Substitutions in a minibinder against a Streptomyces STAS domain

The target was a STAS domain-containing protein from Streptomyces.

Target sequence: MTVDPHHPSRSAPVTIAEADERHAVLAFAGDLDAPALGVLEELLLDPRLRRPGAWTLDMGDLTHIDLACAYALLRAVTRAPEPAVLTVRGARPAVHRTLRHAGLDTVATFVA

Starting binder, the first incumbent: MRREELMRRAEEVYREVNELREKYSDFKSPVANRVYEYVDDIYERVMESLEESDSEEDLELAEQFITAARLFKARLERRIAKWLRRRAQ

Every structure and binding outcome here was predicted by computation, and none was measured.

1. We began with E57I+F72W, on the binder's third helix. E57 had formed a salt bridge with target R100 and touched H101, while F72 had rested against target L37 and A68. The pair rendered the binder less potent in the prediction. No reliable pose emerged, so there were no new contacts to read. The lost charge or the bulkier ring could have been responsible.

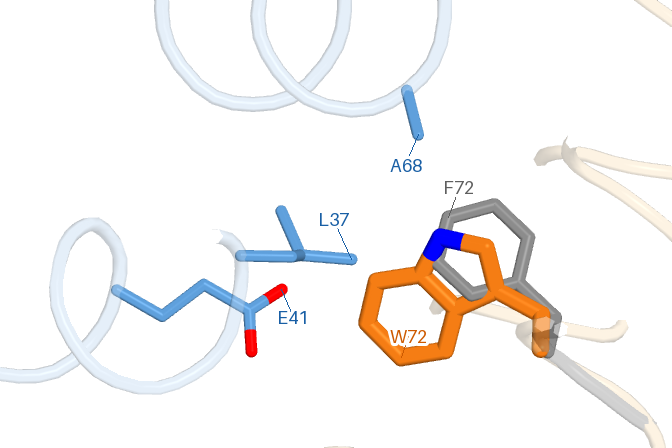
F72W, overlaid on the earlier pose, with the old side chain gray, the new one orange and target L37, E41 and A68 blue. In every panel, a dashed line is a polar contact in that particular model; the discussion ignores those that don't recur across predictions.

2. Next came L71F+R75Q. Binder L71 had touched target A34, and binder R75 had paired with target E41. This variant was expected to bind less avidly than the incumbent. Its placement was uncertain. Phenylalanine may have crowded A34, or glutamine may have given up the salt bridge for little in return.

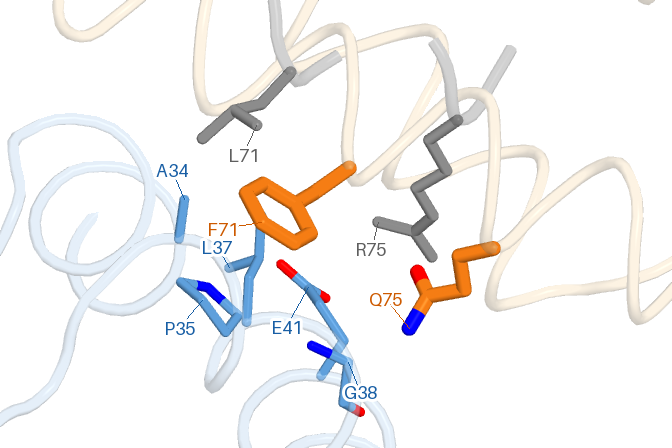
L71F+R75Q beside target A34, P35, L37, G38 and E41.

3. F72I changed only the binder ring that lay against target L37 and A68. It worsened predicted binding, and the binder found no convincing pose. Isoleucine is hydrophobic too, so the size or flat shape of phenylalanine probably mattered.

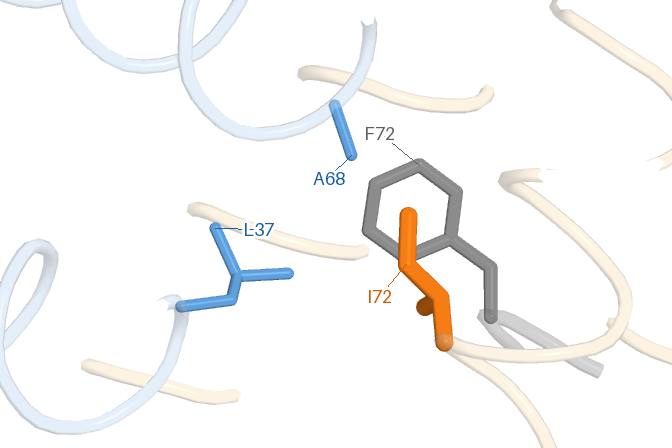
F72I with target L37 and A68.

4. In E37A+A68K, binder E37 had formed a salt bridge with target R75, and binder A68 had just grazed the target's own A68. The variant was modelled as a compromised binder, with no dependable pose. Either removing the charge pair or pushing lysine toward a largely nonpolar surface could have explained it.

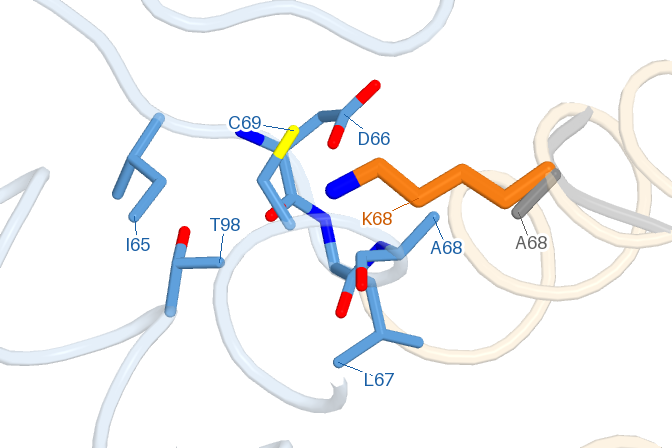
A68K, overlaid on the earlier pose, near target D66, L67, A68 and C69.

5. Y38V+F72L replaced two binder aromatics: Y38, which had leaned on target L67 and Y71, and F72, which had met target L37 and A68. Against the incumbent, it was predicted to lose on binding. The complex was unresolved, perhaps because smaller side chains covered these hydrophobic residues poorly.

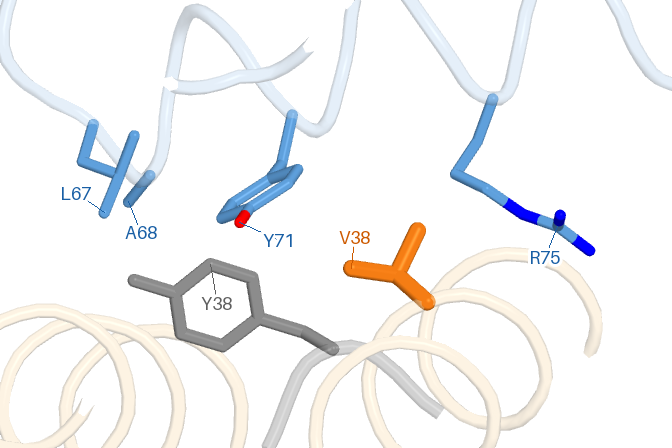
Y38V with target L67, A68, Y71 and R75.

6. E60K reversed the charge of a binder residue that had no lasting contact with the target. Following this substitution, computed binding was reduced and the pose became uncertain. The contacts did not explain why, although repulsion from nearby target R97 was possible.

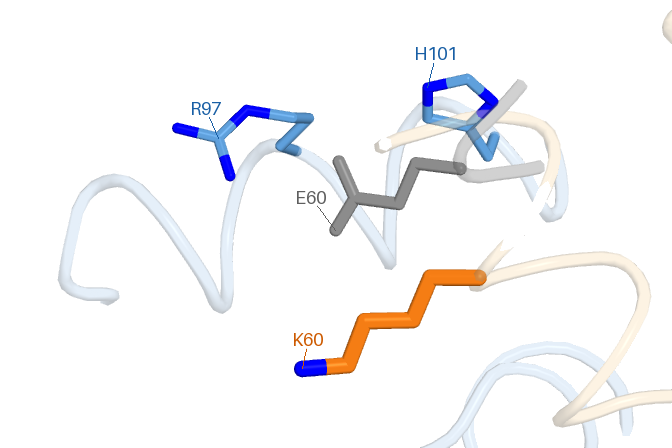
E60K near target R97 and H101.

7. Y38Q+D41E altered the binder's second helix, where Y38 had touched target L67 and Y71, and D41 had hydrogen-bonded to that same tyrosine. The pair left the binder less potent as modelled, without a settled pose. Losing the ring may have cost packing, and the longer acid may have misplaced the hydrogen bond.

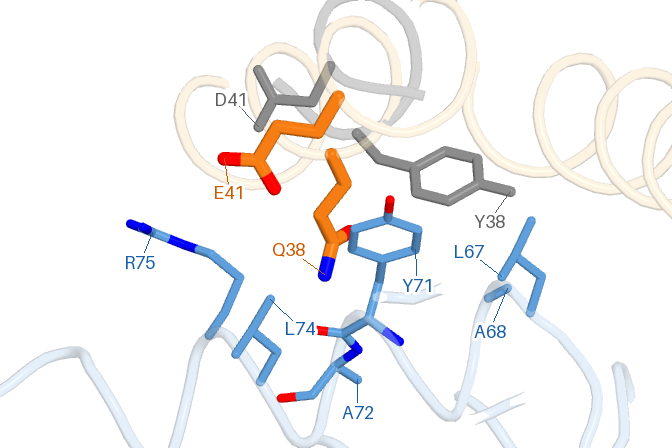
Y38Q+D41E facing target L67, A68, Y71 and R75.

8. In R45S+F72W, binder R45 had hydrogen-bonded to the backbone of target H101, and F72 had contacted target L37 and A68. The variant was expected to bind less avidly than the incumbent, still the starting design. It could not be placed reliably. Serine may have fallen short of H101, or tryptophan may have been too large.

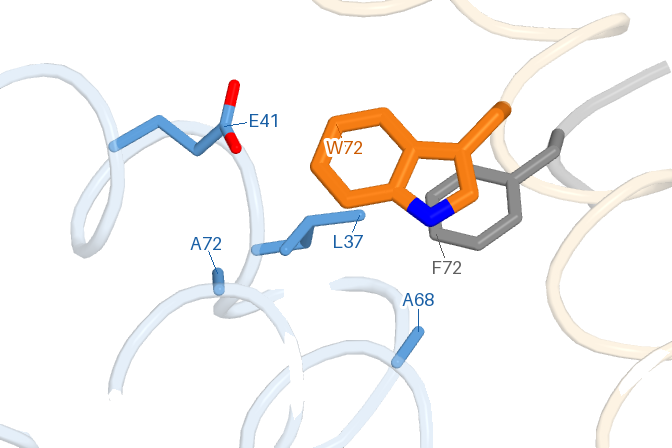
F72W with target L37, E41, A68 and A72.

9. A74G+R75L changed neighbours on the binder's third helix. A74 had made no persistent contact, while R75 had formed a salt bridge with target E41. The pair greatly improved predicted binding and became the incumbent. G74 likewise made no lasting contact, but L75 settled against target L37, G38 and E41, and the pose shifted. Binder P30 now reached target L45, V31 met target E41, and R34 hydrogen-bonded to that glutamate's backbone. Binder E57 lost its bridge to target R100, and Q64 left target L67. Leucine plausibly suited the surface exposed by G38, which has no side chain, though a contribution from A74G could not be excluded.

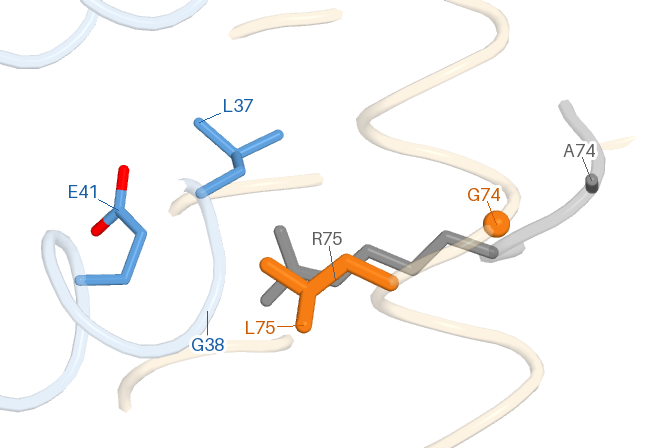
A74G+R75L with target L37, G38 and E41.

10. P30L replaced the binder proline that lay against target L45 in the new incumbent. The variant behaved as a severely compromised binder in the prediction, with no trustworthy pose. Proline's compact, rigid ring may have shaped the start of the second helix in a way leucine could not.

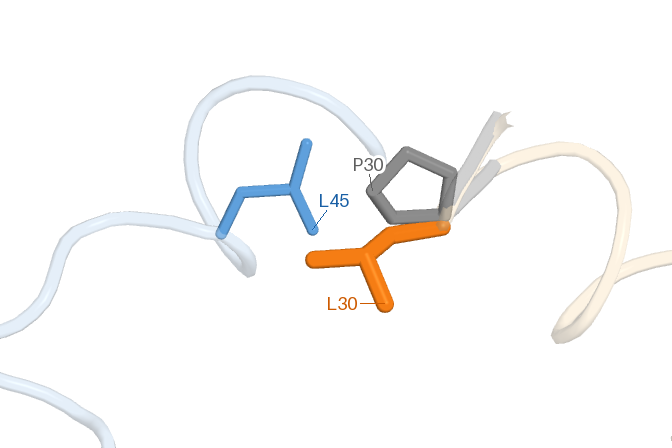
P30L, overlaid on the earlier pose, beside target L45.

11. R45K kept the charge of a binder residue that now only brushed target Y71 and A102. Against the incumbent, it lost heavily on predicted binding, and its pose was undetermined. Such light contacts did not account for so large an effect.

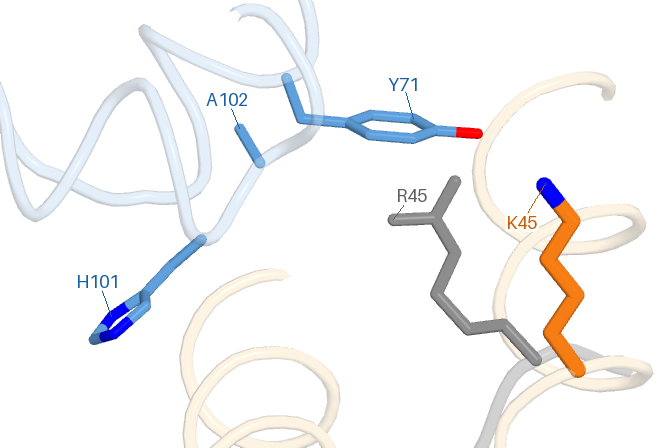
R45K, overlaid on the earlier pose, near target Y71, H101 and A102.

12. A68W enlarged the binder alanine that now sat against target A68. Following this substitution, computed binding was sharply reduced. No clear pose remained, suggesting that the helices approached too closely here to admit tryptophan.

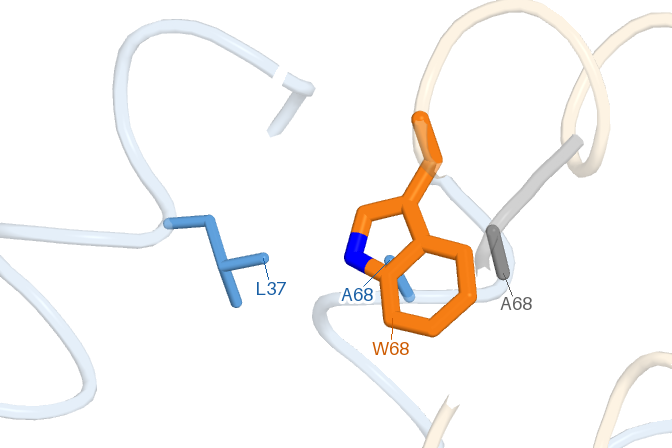
A68W with target L37 and A68.

13. In L61H+F65K, binder L61 had touched target H101, and F65 had covered target L67 and Y71. The pair rendered the binder far less potent as modelled, and its position was uncertain. More polar side chains probably suited these packing sites poorly, although neither substitution was tested alone.

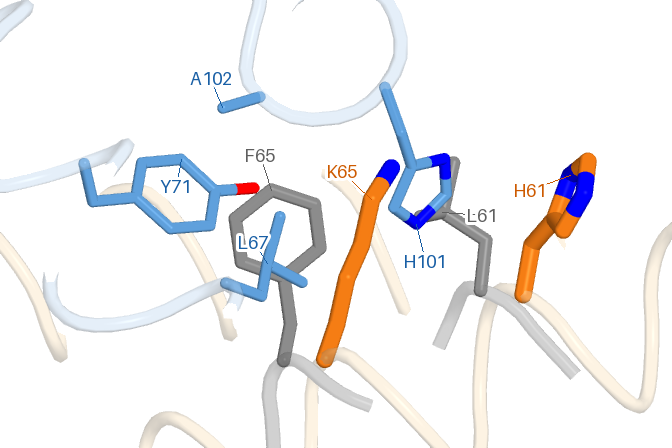
L61H+F65K near target L67, Y71, H101 and A102.

14. A68G removed the binder methyl group that met target A68. This variant was expected to bind much less avidly than the incumbent. Glycine only skimmed the target alanine. Binder Y38 gained contacts with target L67 and A68, and E60 with target H101. However, binder P30 and V31 left target L45 and E41, and R34 lost its hydrogen bond to the target backbone. Alanine may have acted as a spacer that set the pose, while also steadying its own helix.

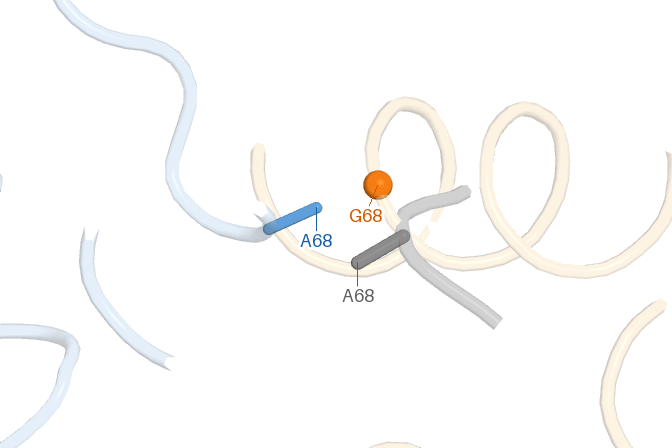
A68G opposite target A68.

15. E37Q neutralized the binder glutamate paired with target R75. It greatly worsened predicted binding and left no credible pose. Because glutamine is nearly the same size, the missing charge was the likely cause.

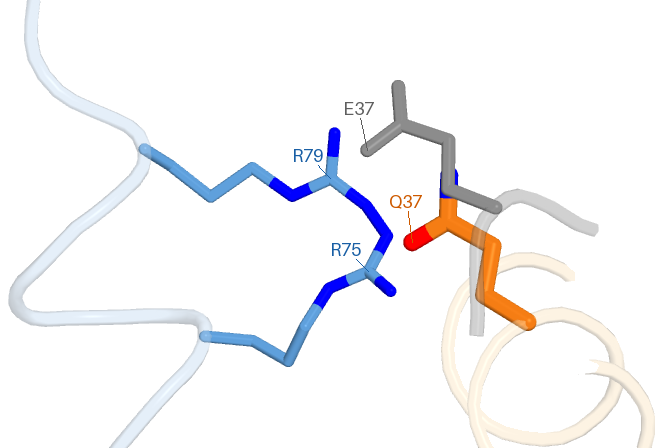
E37Q with target R75 and R79.

16. In F65L+L75I, binder F65 had contacted target L67 and Y71, and L75 had contacted target L37, G38 and E41. The variant was modelled as a much poorer binder. L65 kept both partners, but I75 no longer reached target E41, which also lost its contact with binder V31 and its backbone bond to R34. Target R75 switched from binder E37 to D41, while binder R45 and Q64 regained target H101 and L67, respectively. Altered branching or the missing ring may have nudged the binder toward its original pose.

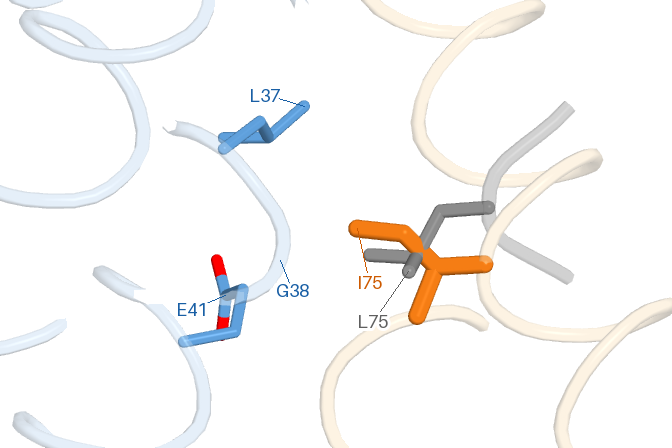
L75I with target L37, G38 and E41.

17. A68L+L75Y enlarged two binder residues, the alanine facing target A68 and the leucine lying on target L37, G38 and E41. Against the incumbent, it was predicted to lose by a wide margin. No firm pose was found, and crowding at either site was plausible.

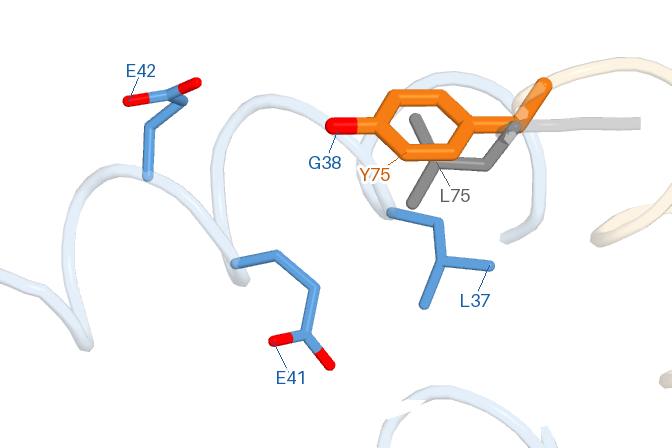
L75Y, overlaid on the earlier pose, beside target L37, G38, E41 and E42.

18. S29D changed a binder loop residue with no regular target contact. Following this substitution, predicted binding was enhanced, and the variant became the incumbent. D29 made no regular contact either. Nearby binder R34, however, gained a hydrogen bond to the backbone of target L44 and packing against target L44 and R79, while binder R79 lost its packing against target E42. The effect was presumably indirect: aspartate can stabilize the start of a helix, and may have helped position the second one.

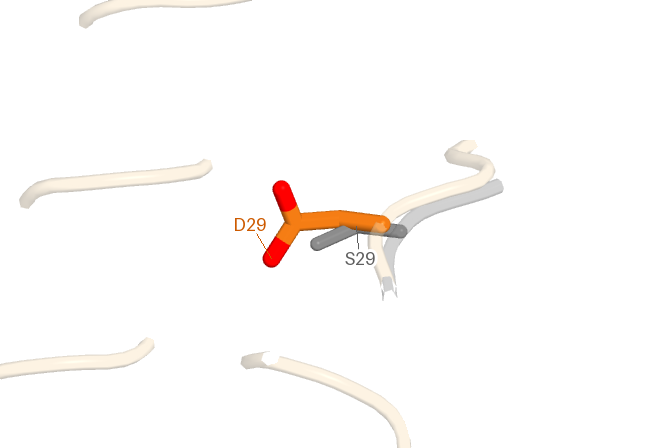
S29D, with no target residue close enough to be drawn.

The best design overall carried S29D+A74G+R75L. It was predicted to bind far better than the starting design, with a confidently modelled interface.

Final binder: MRREELMRRAEEVYREVNELREKYSDFKDPVANRVYEYVDDIYERVMESLEESDSEEDLELAEQFITAARLFKGLLERRIAKWLRRRAQ

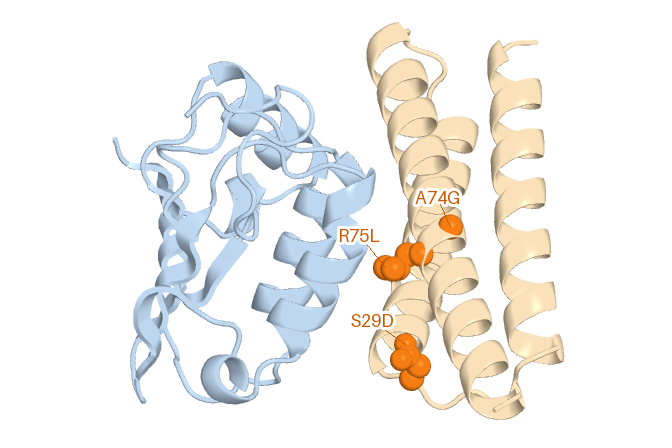
The final complex, with the target pale blue, the binder pale orange and the side chains changed from the start as orange spheres.

The predictions favored a closely fitted hydrophobic face on the binder's third helix: phenylalanine at 65 against target L67 and Y71, alanine at 68 against target A68, phenylalanine at 72 against target L37, A68 and Y71, and leucine at 75 over target L37, G38 and E41. Binder L61 and L71 flanked this patch.

On the second helix, they favored proline at 30 against target L45 and a negative charge at 37 for target R75, with aspartate at 29 just before the helix. Binder V31, R34 and Y38 gathered around target E41, while Y38, D41 and I42 engaged target Y71, though none of these was tested alone.

The predictions argued against enlarging or shrinking binder A68, replacing F72 or P30, neutralizing E37, or putting lysine at 45 or 60. Even conservative swaps fared poorly, suggesting that this target called for particular side-chain shapes as well as matching hydrophobicity and charge.